# Refining a Binder for a GrpB Family Protein, Substitution by Substitution

The target is a GrpB family protein from Priestia.

Target sequence: MAKVQLVPYDAQWPEKFRVLKEQLEGKLAPMKVSIEHIGSTSVPNMMAKPIIDVIVGVEKEEELQYAIDPIRELGYTYVQQYETILPNRRYFVRFKEEGLPDIIRDGDHDFSQDADFHHEAHLHVVVKGSNLWERHLQFRDILRSSEDSLEAYASVKRKLALREWESTNEYAKAKTSVIQGILSR

Starting binder sequence: MSKMDKLLEKFEKAAGGQEFNPEKYKEAMDELLEKMEKEADELDSKELKKLIKKLRKRAEELNPDFEDYDDHLHRILSVVNKIRRVANQ

Predicted structure:
């Protein structure tokens, strides 16, 4: 993956999400879906990598498979390899660059990690109400509503950004501890 | 399927579960990694021992609630795939 630096919150991120949501709703119709903005770009005043994270909740587990081809047709790359760990999630990347393959199969070269390709959006397709659905939204909602939680998480992110040449286990553990403290509340 | 392949498959299932629980995750992880270390000893493979040590460190950082979870997943899967290749040579 190309090195992506944290940037100040961009007030255009909600609009970018809205456009993606409308495209997904249109392409997935008549499938009933619930689509939410997640991750740091969904939290006002939070610095973030400028990548729009989107969670798409389908009604039934079999609909996870049905969503794949429509989303690929919208220009997302389906990244299959994570399903060995998360069999109940389908994951997609939208790139700034055009003409890239629309699938990375298990065993393929994972060009989503190449420095030449820049991510615009990540899609997480899950069953609405599943643990992944609830945890992503809970994390977002706590950061939106708690200044203490927002500052704790932002402080760790700033420290990690300042140490760009040296990512240590200590900083990774500090970020983990803050996030686990936020979600255990 | 080799013994290491079966252990890696169980490792992958423990890492992702729909009902992720940090305490149960850590317990399952420690047990599976100990079994992998024992298998690497039985295969007399210094390379597998190094890879399993790396897998342990990556696993300690993994949490599905992190926004950089997929970057961590990629790093874990890279090590898992190397272990699978080495164990099946």
């Amino acid at each position: 993956m190309a090195k992506v630096q944290l940037v100040p919150y961009d007030a255009q991120w909600p609009e970018k999400f809205r456009v993606l949501k409308e495209q997904l709703e249109g392409k997935l119709a008549p499938m009933k879906v619930s689509i939410e903005h997640i991750g740091s770009t969904s939290v006002p005043n939070m610095m973030a990598k400028p990548i729009i994270d989107v969670i798409v909740g389908v009604e039934k587990e079999e609909e996870l498979q049905y969503a794949i081809d429509p989303i690929r047709e919208l220009g997302y790359t389906y990244v299959q390899q994570y399903e060995t760990i998360l069999p109940n999630r389908r994951y997609f990347v939208r790139f700034k660059e055009e003409g890239l393959p629309d699938i990375i199969r298990d065993g393929d070269h994972d060009f989503s990690q190449d420095a030449d390709f820049h991510h615009e959006a990540h899609l997480h397709v899950v069953v609405k109400g599943s643990n992944l659905w609830e945890r992503h939204l809970q994390f977002r909602d706590i950061l939106r509503s708690s200044e203490d939680s927002l500052e704790a998480y932002a402080s760790v992110k700033r420290k990690l950004a300042l140490r760009e040449w040296e990512s240590t286990n200590e900083y990774a553990k500090a970020k983990t501890s803050v996030i686990q403290g936020i979600l255990s509340r | 399927m080799s013994k290491m392949d079966k252990l890696l498959e169980k490792f992958e299932k423990a890492a992702g579960g729909q009902e992720f629980n940090p305490e149960k995750y850590k317990e399952a992880m420690d047990e599976l990694l100990e079994k992998m270390e024992k298998e690497a000893d039985e295969l007399d493979s210094k390379e597998l021992k190094k890879l399993i040590k790396k897998l342990r460190k990556r696993a300690e950082e993994l949490n599905p609630d992190f926004e950089d979870y997929d970057d961590h997943l990629h790093r874990i899967l890279s090590v898992v795939n190397k272990i699978r290749r080495v164990a099946n040579q």

The structures and outcomes here are all computed: each verdict records how a structure prediction model sees the interface, not what a laboratory measured.

## 1. E12S

With E12S applied, binding to the target is presumably reduced. The starting design remains the best design so far.

Position 12 lies in the binder's first helix. There Glu12 hydrogen-bonds to the target's Thr84 and packs against Thr84 and Ile85. Ser12 only grazes those two residues. Elsewhere, binder Asp71 gains a hydrogen bond to target Gln113, and binder Leu77 now packs on Thr84, but the prediction still falls. A likely reason is size: serine is too short to replace the reach of glutamate.

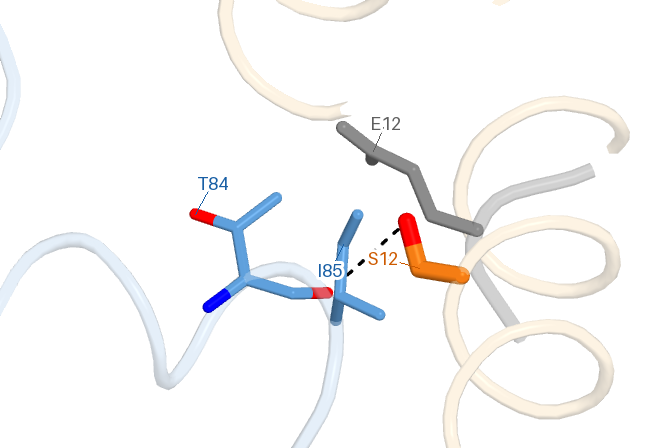
Close-up of E12S, with the old side chain in gray, the new one in orange and the target's Thr84 and Ile85 in blue. Each close-up shows one of several predicted models, with close polar atoms joined by dashes; the text follows the consensus of the predictions, so the two can differ.

## 2. N63T

What N63T produces, where the target is concerned, is tighter predicted binding. This mutant becomes the best design so far.

Position 63 is in a binder loop. Asn63 has no steady contact with the target, whereas Thr63 packs on the target's Ala172. Nearby, binder Pro64 packs on Thr176, and Asp65 gains a hydrogen bond to Tyr153 and packing on Lys175. There are losses too: Asp65 gives up its salt bridge with Arg135 and its packing on Leu183, and Phe66 leaves Ile179. Threonine's methyl group probably suits the small, nonpolar side chain of Ala172 better than asparagine's polar amide does.

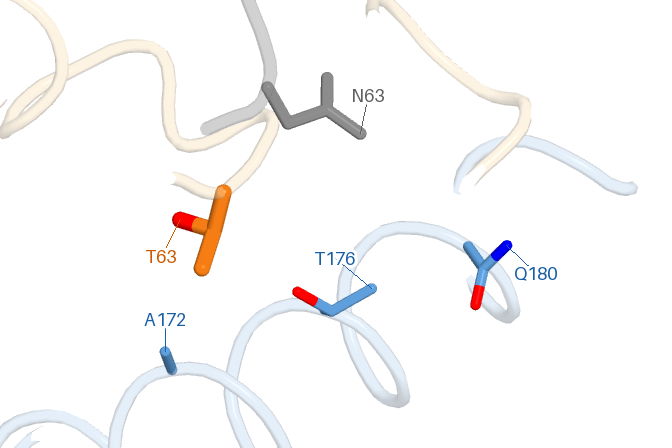
Close-up of N63T beside the target's Ala172, Thr176 and Gln180.

## 3. D68I + D71Y

The D68I + D71Y mutant is scored next, and the computed verdict is strongly detrimental. Neither substitution is carried forward.

In the best design so far, loop residue Asp68 forms salt bridges with the target's Lys49 and Lys175. Asp71, in the fourth helix, sits near Lys49 and Gln113 without holding either firmly. For the mutant, the model cannot place Ile68 or Tyr71 with any confidence, so there are no new contacts to interpret. The plainest inference is electrostatic: the pair removes two negative charges from a region where the target presents lysines. The mutant doesn't show how much each substitution contributes.

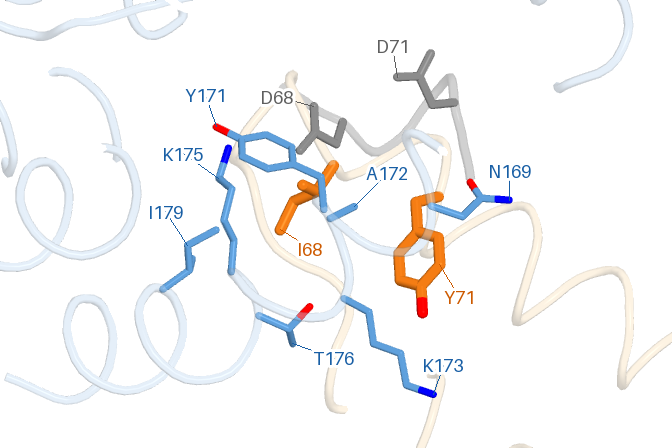
Close-up of D68I + D71Y, with target residues including Asn169, Ala172, Lys175 and Ile179.

## 4. E19D + D65L

Here E19D + D65L is examined, and predicted binding to the target is greatly diminished by it. The N63T design stays the best so far.

Both positions are in binder loops. Glu19 comes close to the target's Arg135 but has little hold on it. Asp65 does more, with a hydrogen bond to Tyr153 as well as a salt bridge and packing on Lys175. Once again the model gives no trustworthy placement for either new side chain. Leucine can form neither the salt bridge nor the hydrogen bond of Asp65, which may explain much of the drop, but the two substitutions are not separated here.

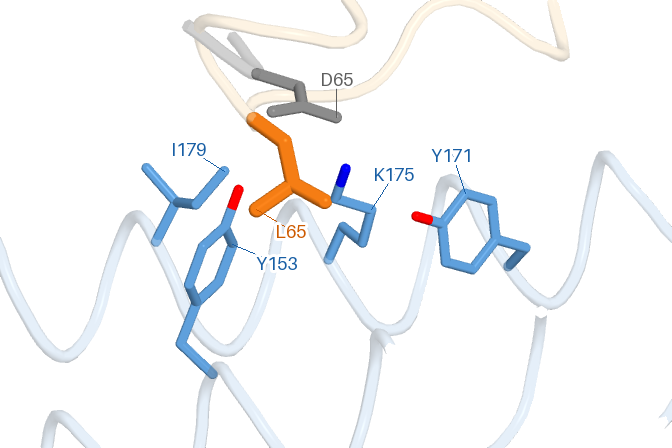
Close-up of D65L, laid onto the earlier design's pose, with the target's Tyr153, Tyr171, Lys175 and Ile179.

## 5. R75K + V86I

It is the R75K + V86I mutant whose binding to the target is assessed here, and that binding is predicted to be on par with that of the best design so far. Without a gain, the pair is not kept.

Both residues are in the fourth helix, and neither touches the target steadily before or after the change. The substitutions are also mild: lysine keeps arginine's positive charge, and isoleucine keeps valine's nonpolar, branched character. Similar chemistry away from the contacts would be expected to change little.

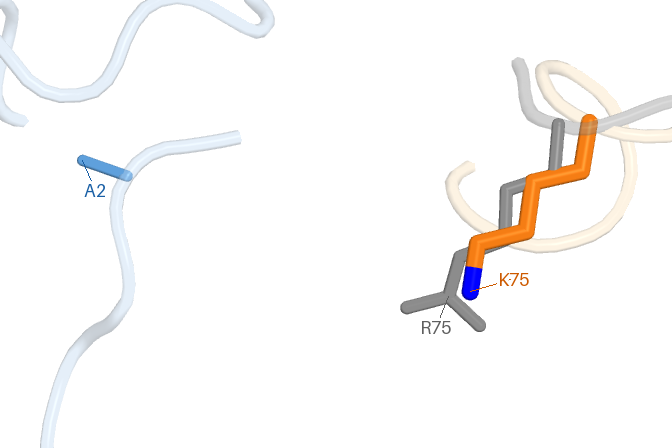
Close-up of R75K, with the target's Ala2.

## 6. E19L

As long as E19L is included, the binder is predicted to outbind the best design so far. It takes over that role.

Glu19, in the loop after the first helix, has only a loose approach to the target's Arg135. Leu19 instead packs on the target's Leu86. At the same time, binder Tyr69 gains hydrogen bonds to Arg89, His124 and His136, while Thr63 loses its packing on Ala172. A nonpolar leucine is a more natural neighbor for Leu86 than a charged glutamate, which probably accounts for part of the gain.

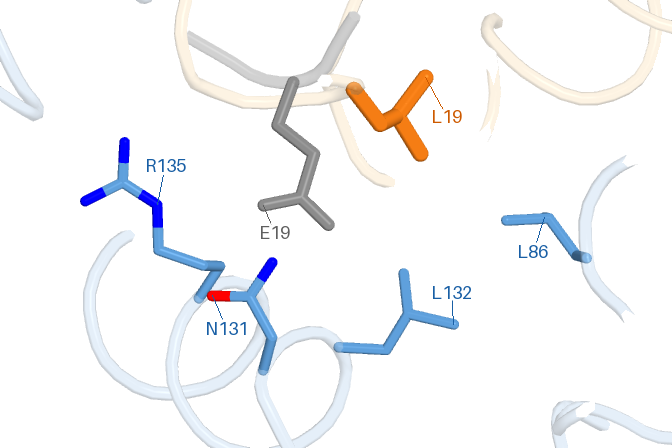
Close-up of E19L, with the target's Leu86, Asn131, Leu132 and Arg135.

## 7. E67D + Y69F

With E67D + Y69F applied, binding to the target is presumably enhanced. Both substitutions are carried forward.

Loop residue Glu67 hydrogen-bonds to the side chain and backbone of the target's Ser40 and forms a salt bridge with Lys157. Asp67 keeps all of these and adds a hydrogen bond to Tyr153, though it remains close to the like-charged Asp53. At the start of the fourth helix, Tyr69 loses its hydrogen bonds to Arg89, His124 and His136 on becoming Phe69, which still packs on Leu86. Elsewhere, binder Phe20 packs on Asn131 and Leu77 on Gln81. Aspartate preserves the negative charge that faces Lys157, a plausible reason why position 67 tolerates the change. The net gain belongs to the pair, since neither substitution is tested alone.

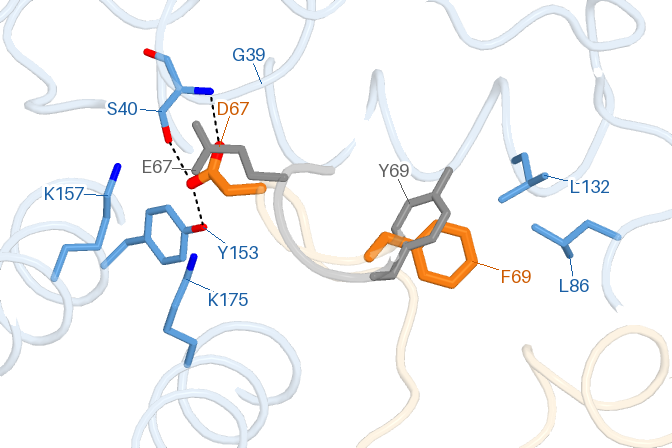
Close-up of E67D + Y69F, with target residues including Ser40, Leu86, Tyr153 and Lys157.

## 8. A15V + F69Y

What A15V + F69Y produces, where the target is concerned, is tighter predicted binding. This mutant becomes the best design so far, with tyrosine back at position 69.

In the first helix, Ala15 merely skims the target's Ile85, while Val15 packs on it. In the fourth helix, Phe69 packs on Leu86; Tyr69 gives that up for hydrogen bonds to Arg89 and His136 and packing on His136. Binder Pro22 also packs on Thr176 and Glu61 on Thr168, while Phe20 leaves Asn131. Valine's larger nonpolar side chain probably covers Ile85 better, and tyrosine's hydroxyl allows hydrogen bonding that phenylalanine lacks. Which of the two matters more remains open.

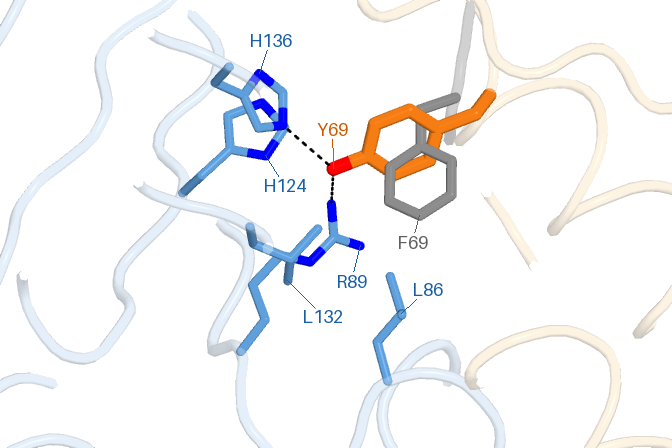
Close-up of F69Y, with the target's Leu86, Arg89, His124, Leu132 and His136.

## 9. E12N

The E12N mutant is scored next, and the computed verdict is strongly detrimental. Glu12 stays.

Glu12 still hydrogen-bonds to the target's Thr84 and packs on Thr84 and Ile85. Asn12 hydrogen-bonds to the backbone of Thr84 and packs on Ile85 and Pro87, so it is far from idle. However, binder Val15 loses Ile85, Pro64 loses Ile179, and Asp65 loses its packing on Tyr153. New contacts form as well: Phe20 with His136, Asp68 with Lys49, and Tyr69 with His124. As with serine at this position, a shorter side chain may be unable to take glutamate's place, though the contacts alone don't explain so large a drop.

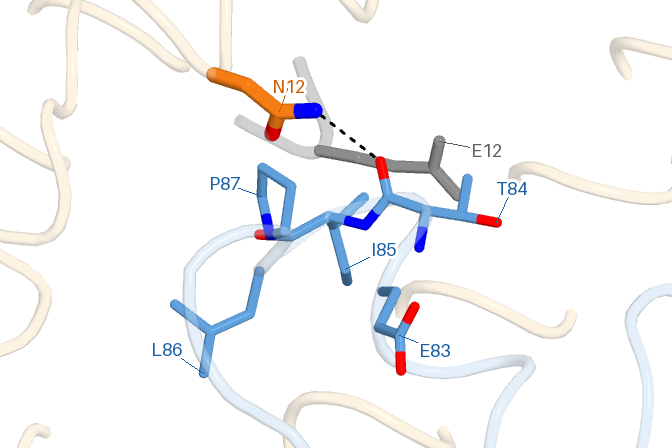
Close-up of E12N, with the old binder laid onto the new pose, near the target's Glu83, Thr84, Ile85, Leu86 and Pro87.

## 10. E23D

Here E23D is examined, and predicted binding to the target is essentially unaffected by it. The best design so far does not change.

Glu23, in the second helix, has no steady contact with the target. Asp23 comes near Gln180 but does not settle against it. The negative charge is kept and no firm contact is won or lost, so a flat result is unsurprising.

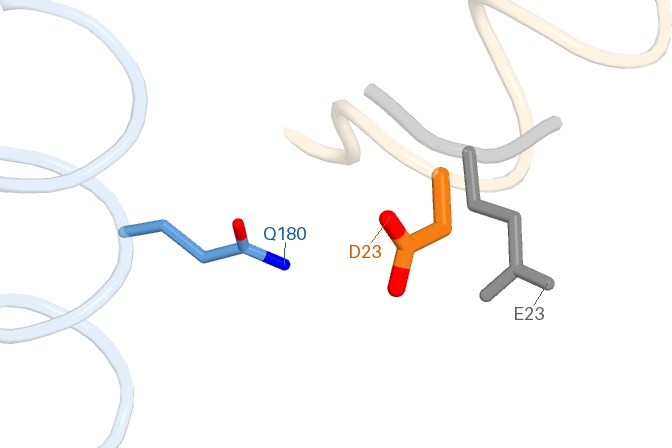
Close-up of E23D, with the target's Gln180.

## 11. E12N + L73I

It is the E12N + L73I mutant whose binding to the target is assessed here, and that binding is predicted to be weaker than that of the best design so far. Neither substitution is kept.

Asn12 again hydrogen-bonds to the target's Thr84 backbone and packs on Pro87, but the packing on Thr84 and Ile85 is gone. In the fourth helix, Ile73 packs on Tyr82, Ile85 and Leu86, just as Leu73 does. Farther away, binder Thr63 loses Ala172 and Lys175, and Pro64 loses Thr176. Tyr69, Asp70 and Leu77 pick up contacts with His124, Tyr82 and Thr84 respectively. Asparagine's shorter side chain is the likelier weak point, given the result of E12N alone, but this pair cannot prove it.

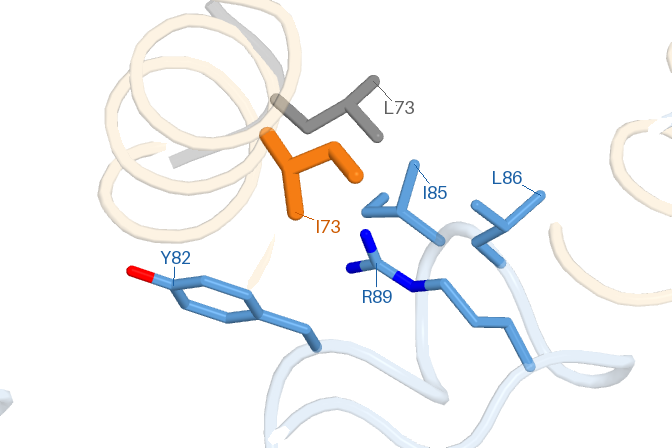
Close-up of L73I, with the target's Tyr82, Ile85, Leu86 and Arg89.

## 12. E27K + R75K

As long as E27K + R75K is included, the binder is predicted to track the best design so far closely. The pair is not carried forward.

Glu27 is in the second helix and Arg75 in the fourth. Neither has a steady contact with the target, and neither do the lysines that replace them. Binder Asp71 gains a salt bridge with the target's Lys49, without a clear benefit to the prediction. Even the reversal of charge at position 27 seems to matter little, presumably because that side chain is not engaged with the target.

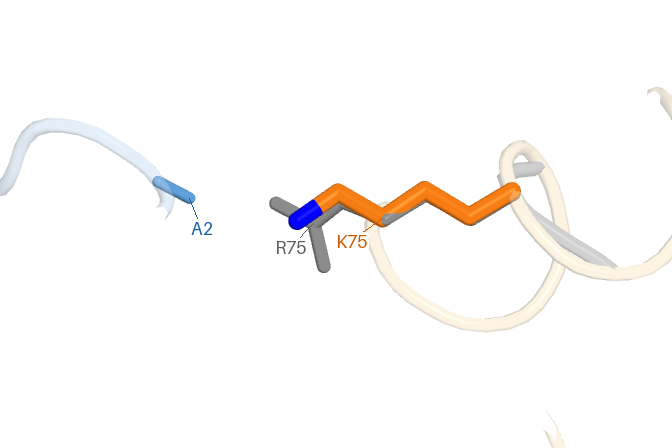
Close-up of R75K in the E27K + R75K mutant, with the target's Ala2.

## 13. P64R + L73S

With P64R + L73S applied, binding to the target is presumably reduced. Pro64 and Leu73 stay in place.

Loop residue Pro64 packs on the target's Thr176 and Ile179, and Arg64 has no steady contact there. Leu73 packs on Tyr82, Ile85 and Leu86, and Ser73 only brushes Ile85. Binder Glu12 also loses its hydrogen bond to Thr84 and its packing on Ile85, and Pro22 leaves Thr176. New contacts from Phe20 to Asn131, and from His74 to Tyr91 and Gln113, do not make up the difference. The small, polar serine probably gives those nonpolar neighbors too little to pack against, but the loss belongs to the pair.

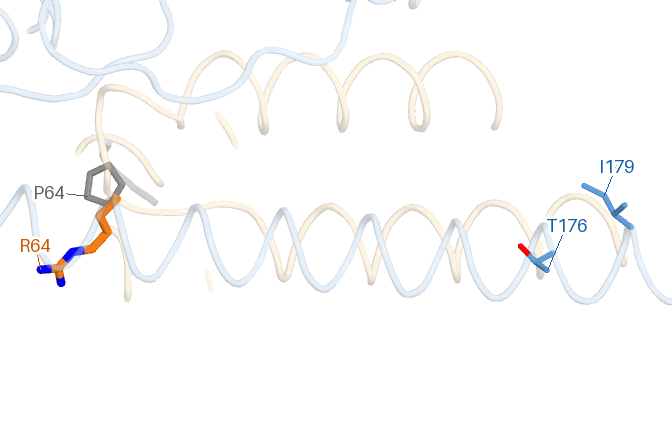
Close-up of P64R, with the target's Thr176 and Ile179.

## 14. D65F

What D65F produces, where the target is concerned, is much weaker predicted binding. Asp65 is retained.

In its loop, Asp65 hydrogen-bonds to the target's Tyr153, forms a salt bridge with Lys175, and packs on Tyr153, Lys175 and Ile179. Phe65 packs instead on Arg135, Phe139, Ile179 and Leu183. That is ample contact, yet the prediction drops sharply. Phenylalanine has no charge to pair with Lys175, and the added packing apparently cannot compensate. Binder Pro22 and Pro64 also lose Thr176, and Thr63 trades Ala172 for Ile179.

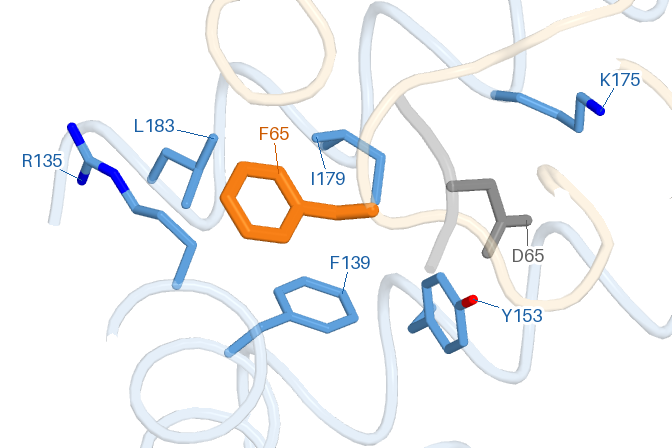
Close-up of D65F, with target residues including Arg135, Phe139, Tyr153, Lys175 and Leu183.

## 15. A28E + L73I

The A28E + L73I mutant is scored next, and the computed verdict is inconsequential. The best design so far is left as it was.

Position 28, in the second helix, has no steady contact with the target as alanine or as glutamate. Ile73 keeps Leu73's packing on the target's Tyr82, Ile85 and Leu86, plausibly because the two side chains are equally nonpolar and similar in size. Other contacts shift in both directions: Glu12 loses its hydrogen bond to Thr84, while binder Leu19 packs on Leu86 and Phe20 on Asn131.

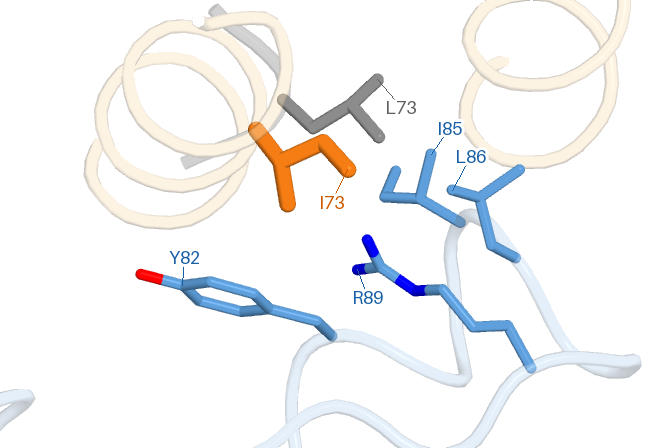
Close-up of L73I in the A28E + L73I mutant, with the target's Tyr82, Ile85, Leu86 and Arg89.

## The best design overall

The best design is the A15V + F69Y mutant, which also carries N63T, E19L and E67D. Its binding is predicted to be far stronger than that of the starting design.

Final binder sequence: MSKMDKLLEKFEKAVGGQLFNPEKYKEAMDELLEKMEKEADELDSKELKKLIKKLRKRAEELTPDFDDYDDHLHRILSVVNKIRRVANQ

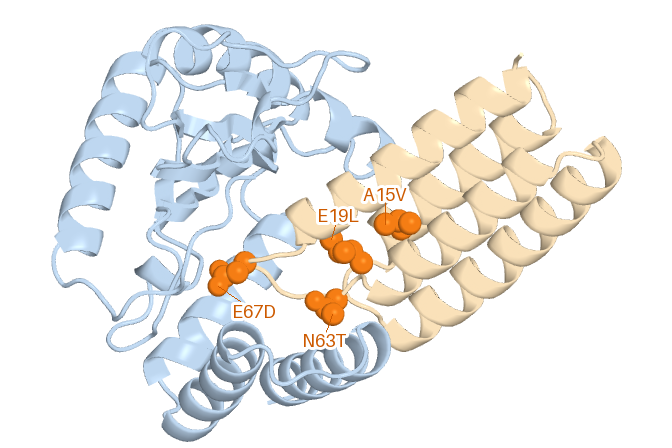
The whole final complex, with the target in pale blue, the binder in pale orange and the side chains that differ from the start as orange spheres.

## What this target wants from a binder

The predictions favor negative charge in the loop before the fourth helix. Asp65 faces the target's Lys175 and Tyr153, and both leucine (paired with E19D) and phenylalanine (alone) are predicted to be far worse there. Asp67 serves Ser40, Tyr153 and Lys157. Asp68 pairs with Lys175, and its one replacement, made together with D71Y, fares badly.

Position 12 favors glutamate against Thr84 and Ile85; serine and asparagine each score worse alone. Around Ile85 and Leu86, nonpolar side chains look best: valine at 15, and leucine or isoleucine at 73. Serine at 73 is doubtful, though it was tested only alongside P64R. Leucine at 19 helps on its own, even though its packing on Leu86 is not steady in the final model.

Threonine at 63 is favored near Ala172, and Pro64 beside it is probably worth keeping. Position 69 accepts either aromatic residue, with tyrosine adding hydrogen bonds to Arg89 and His136.

Positions 23, 27, 28, 75 and 86 appear permissive but offer little to gain. The main things to avoid are trading the loop's acidic residues for nonpolar ones, and shortening Glu12.